Substitutions in an antibody Fv against a polymerase beta nucleotidyltransferase domain-containing protein

Target sequence: MELEKLPKSIQDELNIAKEIILTAGAKEIYIFGSIARGDYSDNSDIDLAIIGLEKSKFFHVYGELLEKLRHDIDVIGLDYDNEFSTELKKSGTLIRVA

Starting Fv, with heavy and light chains each numbered sequentially: VH: QVQLQQSDAELVKPGASVKISCKASGYTLKRRYMHWVKQKPEQGLEWIGYINSSYGLIKYNEKFKGKATLTADKSSSTAYMQLNSLTSEDSAVYFCKMIFSKYWGQGTTLTVSS VL: DIVMTQSQKFMSTSLGNRVSVTCKASQNVYKNVAWFQQKPGQSPKTLIYSTTYRISGVPDRFTGSGSGTDFTLTINNVQSEDLAEYFCQQLYNDDFTFGGGTKLEIK

A model of the two together, with the target as the first chain:
């Protein structure tokens, strides 16, 4: 998928999210879910997966995203050692955005 | 807009188990972190754990591992907390809440009495 | 565990005044503090998260400030409906501890 083909509204939201997440010290950011599958609209939820964000900063970052973004969002830590993160990494459905 | 409706108060004997429900309306449960909190009279609030059912993410406060089990049913937008091996120390009001949401559930009073 | 201390168990004020509820963390929690209001006989409500971000629908007379170990919830122009207990919570580490609460009485 080419990110520049996403709706402008989603692209703008992703740019805001990238700045917040990278400023907090994360190393990598991915999208998954409906947007990554190409099954989206202008109002689709944004599902983000992060590598390199300290666990202690996770809910602060999540709170900032909820405050600053207009779309509904979910975020997970891919390196937070759990079954979902492991399966998601293996699926090949992640699209890197930072 | 999100409303959380919890199951009714419970009166149970020591050693029993109870399952408290929390039904969300106004949006789907599957994309949010549902937290559970214990409040005893005169003692304040304790965080029990959270569940995000969309991603199978469950985290417990170490103090409640083995005591509490968190589950959810995405199709009914209902989260559950089971409390096992009940003692009088488990008597409290239990709340569900969405992380960073204004409203909590109305609370479920659990009384463990011999 | 990170201890969150609300040193004032009880506070009293008059309508229209400004009141500040304080919360001190036993270690640096950066800005990972939320504030809650619990009116008598009711469940808690979330007022503020990430130290300063007011939940939608919460009056702007509620403001949060602080960082590190010292945090403050300020209520300007106190109203009769502000009679409640106020709790802080840290969301920095996995125990997510609450403060002991501060009961606000309005004369």
């Amino acid at each position: 998928m080419e990110l520049e083909k996403l709706p402008k509204s989603i692209q703008d939201e992703l740019n805001i999210a990238k700045e917040i997440i990278l400023t907090a010290g994360a190393k990598e950011i991915y999208i998954f879910g409906s947007i990554a599958r190409g099954d989206y609209s202008d109002n689709s939820d944004i599902d983000l997966a992060i590598i390199g964000l300290e666990k202690s900063k996770f809910f602060h970052v999540y709170g900032e995203l909820l405050e600053k973004l207009r779309h509904d969002i979910d975020v997970i830590g891919l390196d937070y050692d759990n079954e979902f993160s492991t399966e998601l990494k293996k699926s090949g459905t992640l699209i890197r955005v930072a | 807009q999100v409303q959380l409706q919890q199951s009714d108060a419970e009166l149970v004997k020591p050693g029993a188990s109870v399952k408290i429900s929390c039904k969300a309306s106004g949006y789907t449960l599957k994309r949010r972190y549902m937290h559970w909190v214990k409040q005893k009279p005169e003692q304040g609030l304790e965080w029990i754990g959270y569940i995000n059912s969309s991603y199978g993410l469950i985290k417990y406060n170490e103090k409640f591992k083995g005591k509490a089990t968190l589950t959810a049913d995405k199709s009914s937008s209902t989260a559950y907390m089971q409390l096992n091996s009940l003692t009088s120390e488990d008597s409290a009001v239990y709340f569900c809440k969405m992380i960073f949401s204004k409203y909590w559930g109305q609370g479920t009073t659990l009384t463990v009495s011999s | 565990d990170i201890v969150m201390t609300q040193s004032q168990k009880f506070m009293s004020t008059s309508l229209g005044n400004r009141v500040s509820v304080t919360c001190k963390a036993s270690q640096n929690v950066y800005k990972n503090v939320a504030w809650f209001q619990q009116k008598p006989g009711q469940s808690p409500k979330t007022l503020i998260y990430s130290t300063t971000y007011r939940i939608s629908g919460v009056p702007d007379r509620f403001t949060g400030s602080g960082s590190g170990t010292d945090f403050t919830l300020t209520i300007n122009n106190v109203q009769s409906e502000d009679l409640a207990e106020y709790f802080c919570q840290q969301l920095y580490n996995d125990d997510f501890t609450f403060g002991g609460g501060t009961k606000l009485e309005i004369k």

All structures, and all gains, losses and neutral effects described here, were computed rather than measured.

Mutant 1. With tyrosine in place of light Arg54, valine in place of light Leu91 and isoleucine in place of light Phe96, predicted affinity fell below that of the starting Fv, which remained the working design. Phe96, in CDR-L3, had rested against target Phe59, while the other two contributed little or no contact. The mutant could not be placed reliably, so losing that aromatic pairing was only a possible cause.

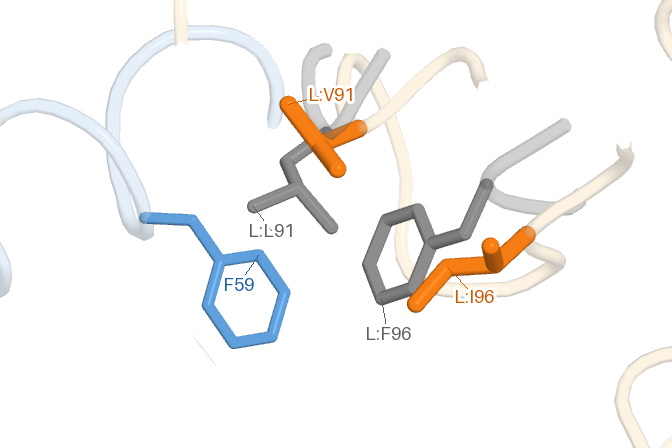
Valine in place of light Leu91 and isoleucine in place of light Phe96 near target Phe59, with old side chains gray, new ones orange and the target blue. Here and below, any dashes link polar atoms that lie close in one sampled model; the discussion ignores those that don't recur across predictions.

Mutant 2. Bearing valine in place of heavy Ser54, serine in place of light Asn32 and tyrosine in place of light Phe96, the Fv was predicted to bind with essentially unchanged strength. Tyr96 still met target Phe59, suggesting that a similar ring could serve. The other two positions stayed marginal, and nothing was carried forward.

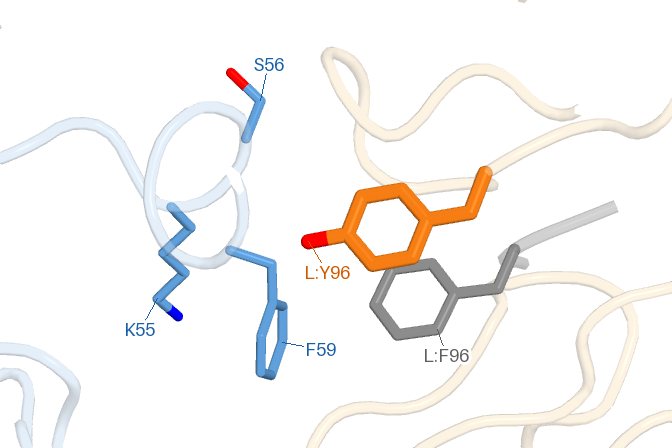
Tyrosine in place of light Phe96, with target Lys55, Ser56 and Phe59.

Mutant 3. The predicted outcome of arginine in place of heavy Lys30 and tyrosine in place of light Leu91 was an improvement. Lys30, in CDR-H1, had found no lasting partner, whereas arginine formed a salt bridge with target Asp72 and a hydrogen bond to the backbone of target Leu69. Leu91 had only grazed target Ser56, but tyrosine joined the rings around target Phe59. Either could have helped, and both entered the working design.

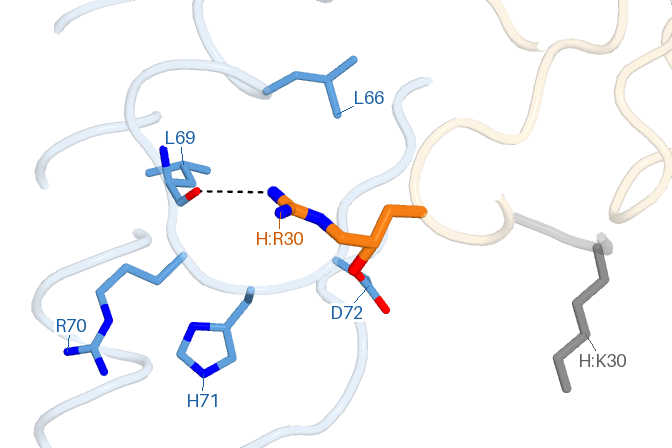
Arginine in place of heavy Lys30 near target Leu69 and Asp72, with the old binder laid onto the new pose.

Mutant 4. With lysine in place of heavy Arg32 and phenylalanine in place of both heavy Tyr33 and heavy Tyr55, computed binding came out about equal to the working design's. Position 32 lost its contacts, including salt bridges to target Asp45 and Asp47. Both rings kept their packing but gave up hydrogen bonds, Tyr33 to the target Val75 backbone and Tyr55 to target Asp47. These polar contacts apparently added little net benefit, but the mutant was not kept.

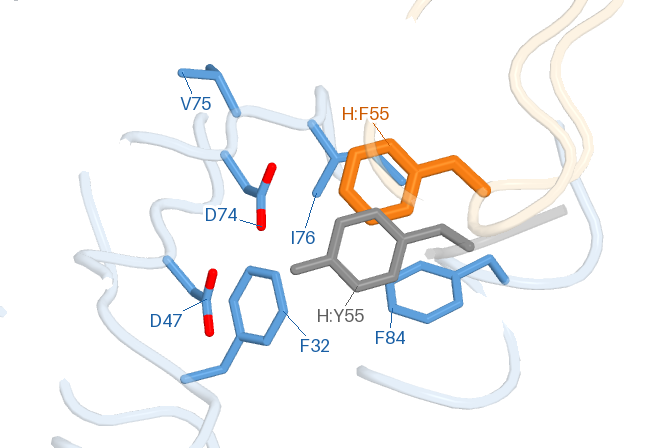
Phenylalanine in place of heavy Tyr55, with target Phe32, Asp47, Asp74, Ile76 and Phe84.

Mutant 5. Once lysine stood in place of heavy Arg32 and threonine in place of heavy Ile58, the Fv was expected to bind as before. Lysine retained the salt bridge to target Asp45, though not to Asp47, so a simpler positive group seemed sufficient. Position 58 made no sustained contact either way. The working design stood.

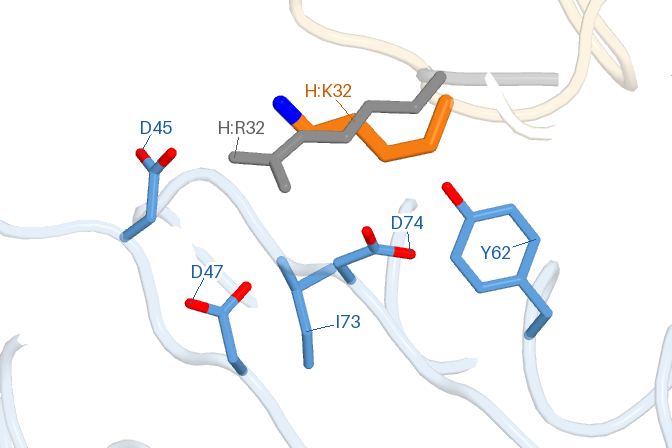
Lysine in place of heavy Arg32, with target Asp45, Asp47, Tyr62 and Asp74.

Mutant 6. For lysine in place of heavy Arg32 with isoleucine in place of heavy Leu57, the modelled result was a gain in binding. Leu57, in CDR-H2, had touched only target Asn82, while isoleucine also reached hydrophobic Ile76 and Phe84. In this model Lys32 lost arginine's salt bridges and merely lay against target Asp74. Since lysine had appeared in two neutral mutants, isoleucine was the likelier contributor. Both were adopted.

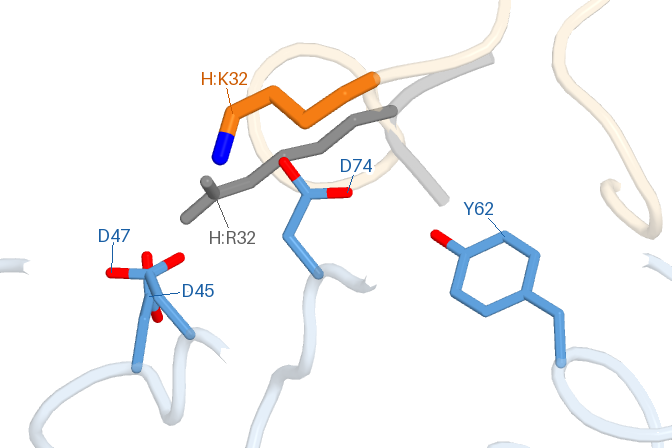
Lysine in place of heavy Arg32, with target Asp45, Asp47, Tyr62 and Asp74.

Mutant 7. For arginine in place of heavy Tyr50 with phenylalanine in place of light Tyr91, predicted affinity fell. Both still touched target Phe59, and Phe91 added target His60, but heavy Phe100 slipped off target Tyr62 and Leu66. A charge beside Phe59 may have disturbed the hydrophobic cluster. Neither substitution was kept.

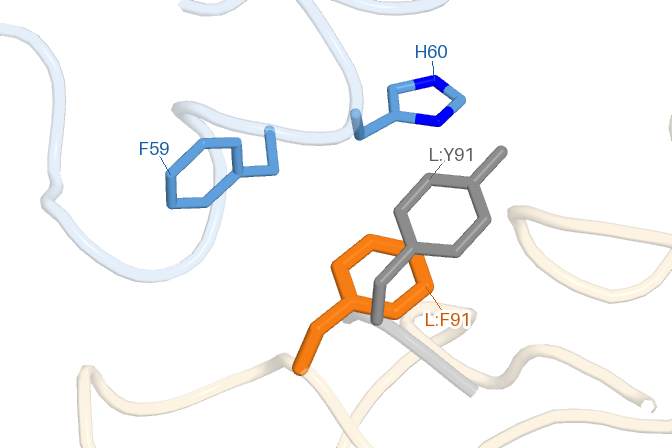
Phenylalanine in place of light Tyr91, with target Phe59 and His60.

Mutant 8. Bearing tryptophan in place of heavy Arg30, tyrosine in place of heavy Ile99 and arginine in place of light Tyr53, the Fv was predicted to bind much less strongly. The salt bridge to target Asp72 vanished. Ile99, in CDR-H3, had fitted against target Phe59 and Tyr62, but tyrosine hardly reached Phe59, perhaps being too bulky to settle there. New salt bridges from Arg53 to target Glu64 and Glu67 did not rescue the mutant.

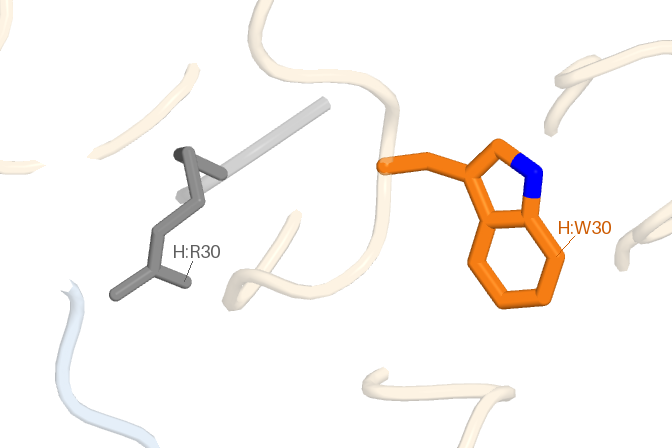
Tryptophan in place of heavy Arg30, with the old binder laid onto the new pose and no target residue close enough to draw.

Mutant 9. The computed outcome of methionine in place of heavy Tyr55 and phenylalanine in place of light Tyr49 was a loss, and both were discarded. Methionine kept target Phe84 and reached Ile76 but left Phe32, hinting that this patch preferred a flat ring. Framework Phe49 added target Glu67 to its contact with Gly63, while heavy Arg30 lost target Asp72.

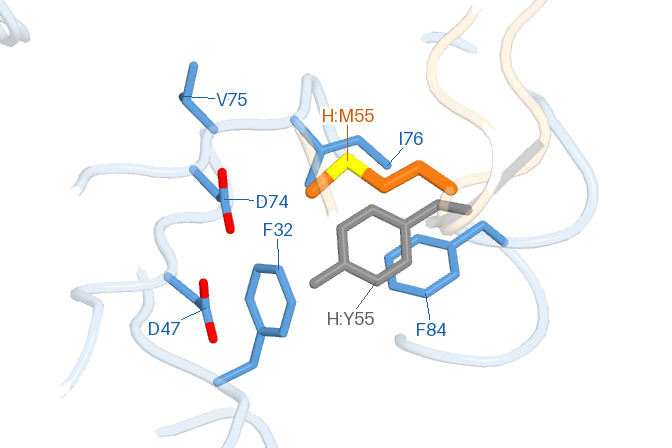
Methionine in place of heavy Tyr55, with target Phe32, Ile76 and Phe84.

Mutant 10. With tyrosine in place of heavy Arg31, phenylalanine in place of heavy Tyr55 and lysine in place of light Tyr53, predicted binding came out far stronger. Tyr31 offered target Leu66 a more hydrophobic partner than arginine had. Phe55 added target Asp74 and Ile76 to its contacts with Phe32 and Phe84, and neighbouring heavy Ser54 gained a hydrogen bond to Asp74. Lys53, in CDR-L2, formed a salt bridge with target Glu67, which tyrosine had only leaned on. The credit could not be divided, and all three joined the working design.

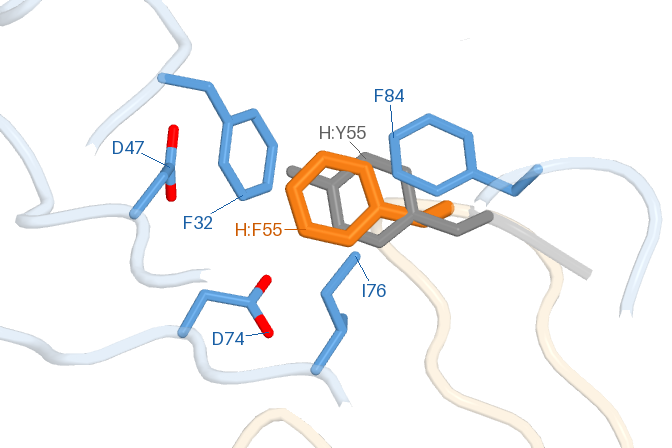
Phenylalanine in place of heavy Tyr55, with target Phe32, Asp74, Ile76 and Phe84.

Mutant 11. Once arginine stood in place of heavy Lys32 and leucine in place of light Phe96, the Fv was expected to bind far more loosely. Lys32 in the working design now paired with target Asp45, and arginine added a bridge to Asp74. Leucine, however, lost target Phe59, the more plausible cause of the decline. The mutant was dropped.

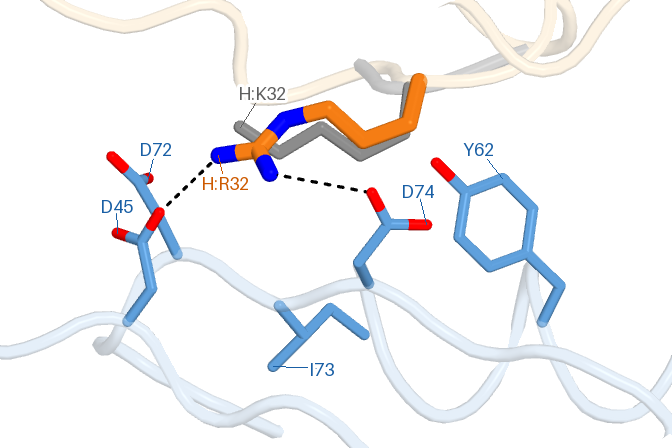
Arginine in place of heavy Lys32, with target Asp45, Tyr62 and Asp74.

Mutant 12. For leucine in place of heavy Arg30 with serine in place of heavy Phe100, the modelled result was a large loss of binding, and no dependable pose emerged. Leucine could not replace the charge pairing with target Asp72, and serine was presumably too small and polar to cover target Phe59, Tyr62, Gly63 and Leu66 as Phe100 had. Both were set aside.

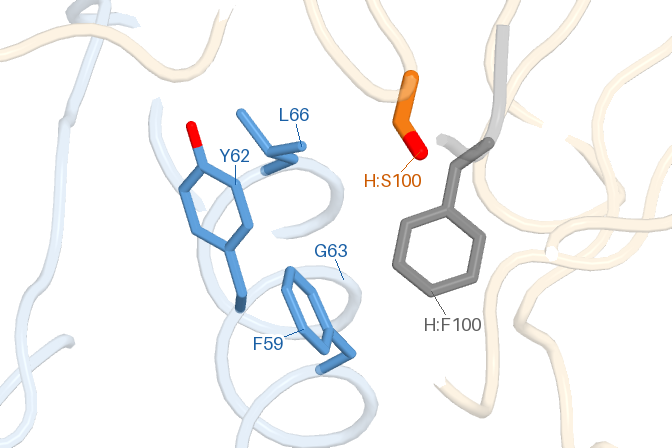
Serine in place of heavy Phe100, with target Phe59, Tyr62, Gly63 and Leu66.

Mutant 13. For arginine in place of heavy Lys32 with methionine in place of light Phe96, predicted affinity fell, and the working design stood. Arginine behaved as in mutant 11, so the two mutants compared methionine directly with leucine. Methionine stayed on target Phe59, which probably explained the milder loss.

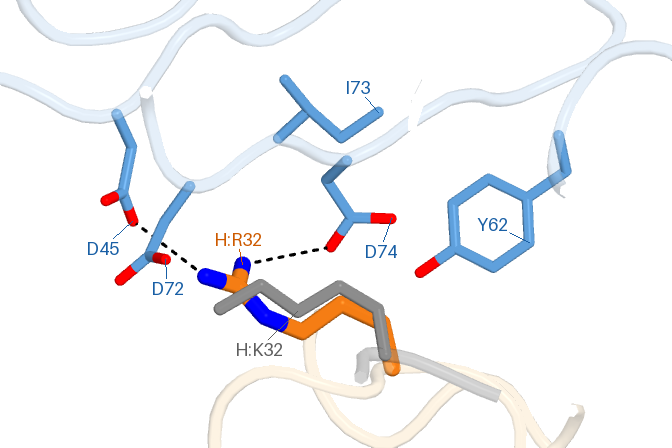
Arginine in place of heavy Lys32, with target Asp45, Tyr62 and Asp74.

Mutant 14. Bearing phenylalanine in place of heavy Tyr31 and histidine in place of heavy Tyr50, the Fv was predicted to bind less strongly. Phe31 still touched target Leu66 and His50 still touched target Phe59, so the contacts did not explain the loss. Both tyrosines were retained.

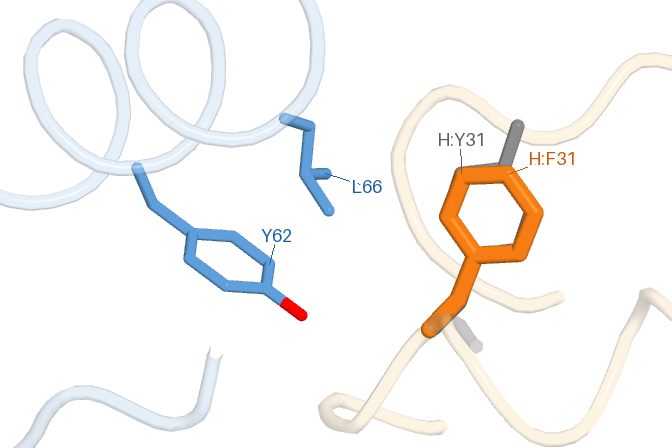
Phenylalanine in place of heavy Tyr31, with target Tyr62 and Leu66.

Mutant 15. The computed outcome of tyrosine in place of heavy Phe55 and tryptophan in place of light Phe96 was a loss. Tyr55 regained its hydrogen bond to target Asp47 but surrendered Ile76. Tryptophan reached target Phe59, yet heavy Phe100 left target Leu66, possibly through crowding. Neither was adopted.

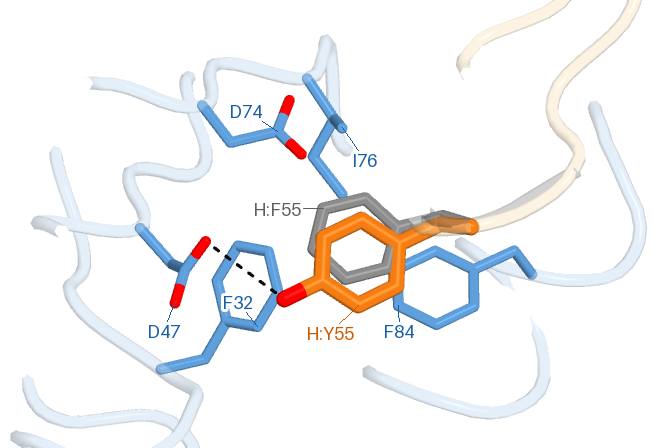
Tyrosine in place of heavy Phe55, with target Phe32, Asp47, Ile76 and Phe84.

Mutant 16. With glutamate in place of heavy Ile99 and valine in place of heavy Phe100, predicted binding came out far weaker, and no credible pose was found. Both CDR-H3 residues had covered target Phe59 and Tyr62. Burying a charge while shrinking its neighbour probably undermined this hydrophobic core, and the mutant was discarded.

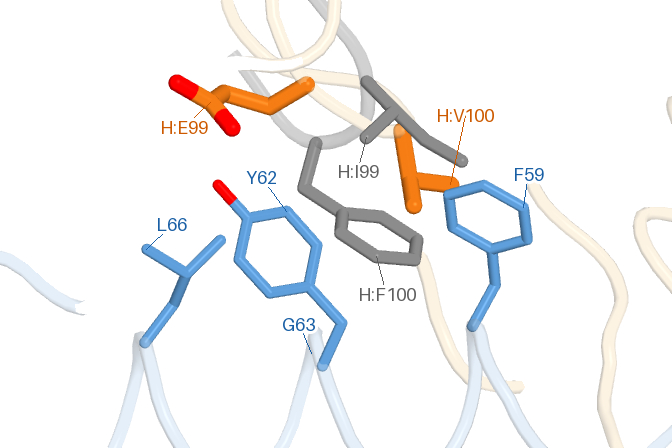
Glutamate in place of heavy Ile99 and valine in place of heavy Phe100, laid onto the earlier pose, with target Phe59, Tyr62, Gly63 and Leu66.

Mutant 17. Once threonine stood in place of heavy Lys32, tyrosine in place of heavy Phe55 and proline in place of light Phe96, the Fv was expected to bind far more loosely. Threonine hydrogen-bonded to target Tyr62 and Asp74 but lost the Asp45 salt bridge, and Tyr55 again traded target Ile76 for Asp47. Proline lost target Phe59, while light Tyr91 and Tyr92 also came away, suggesting a distorted CDR-L3. None was kept.

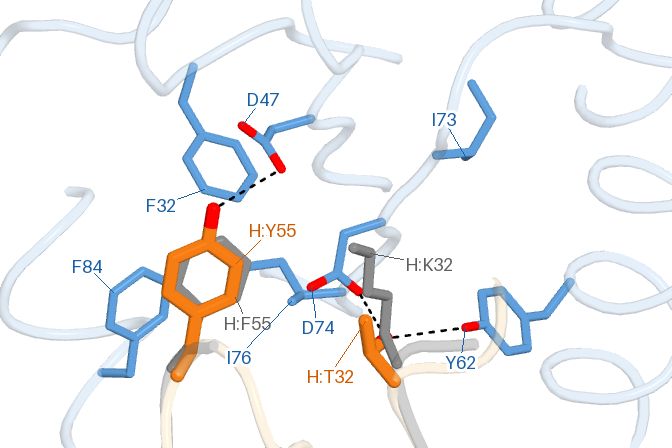
Threonine in place of heavy Lys32 and tyrosine in place of heavy Phe55, with target Phe32, Asp47, Tyr62, Asp74 and Phe84.

The best design was mutant 10, with a confidently modelled interface and far stronger predicted binding than the start. It carried heavy Arg30, Tyr31, Lys32, Phe55 and Ile57, and light Lys53 and Tyr91.

Final sequence: VH: QVQLQQSDAELVKPGASVKISCKASGYTLRYKYMHWVKQKPEQGLEWIGYINSSFGIIKYNEKFKGKATLTADKSSSTAYMQLNSLTSEDSAVYFCKMIFSKYWGQGTTLTVSS VL: DIVMTQSQKFMSTSLGNRVSVTCKASQNVYKNVAWFQQKPGQSPKTLIYSTTKRISGVPDRFTGSGSGTDFTLTINNVQSEDLAEYFCQQYYNDDFTFGGGTKLEIK

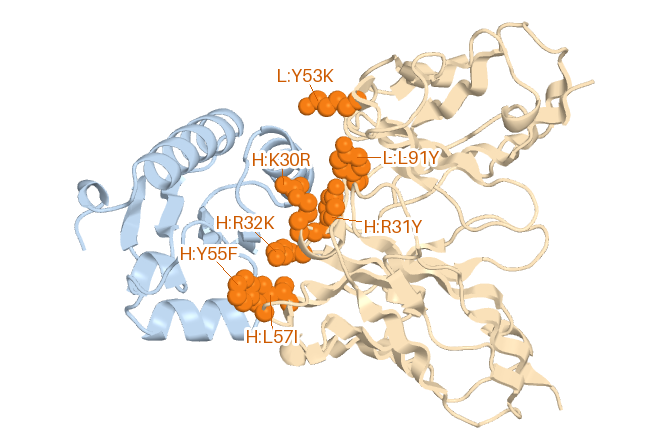
The final complex, with the target pale blue, the binder pale orange and side chains that differ from the start as orange spheres.

The predictions favored, above all, hydrophobic cover for the target helix bearing Phe59, Tyr62 and Leu66. Heavy Ile99 and Phe100 supplied it, together with rings at heavy 31, 33 and 50 and light 91 and 96. Light 96 appeared to suit phenylalanine or tyrosine best. A second patch, target Phe32, Ile76 and Phe84, was best served by heavy Phe55 and Ile57. Around these patches, the favored designs paired positive side chains with target acids: heavy Arg30 with Asp72, heavy Lys32 with Asp45 and light Lys53 with Glu67.

Although mostly drawn from combined substitutions, the predictions argued against shrinking heavy Phe100, putting bulk or charge at heavy 99, replacing heavy Tyr50, removing the charge at heavy 30, or placing non-aromatic residues or tryptophan at light 96. Extra salt bridges and hydrogen bonds did not make up for lost hydrophobic packing in these models.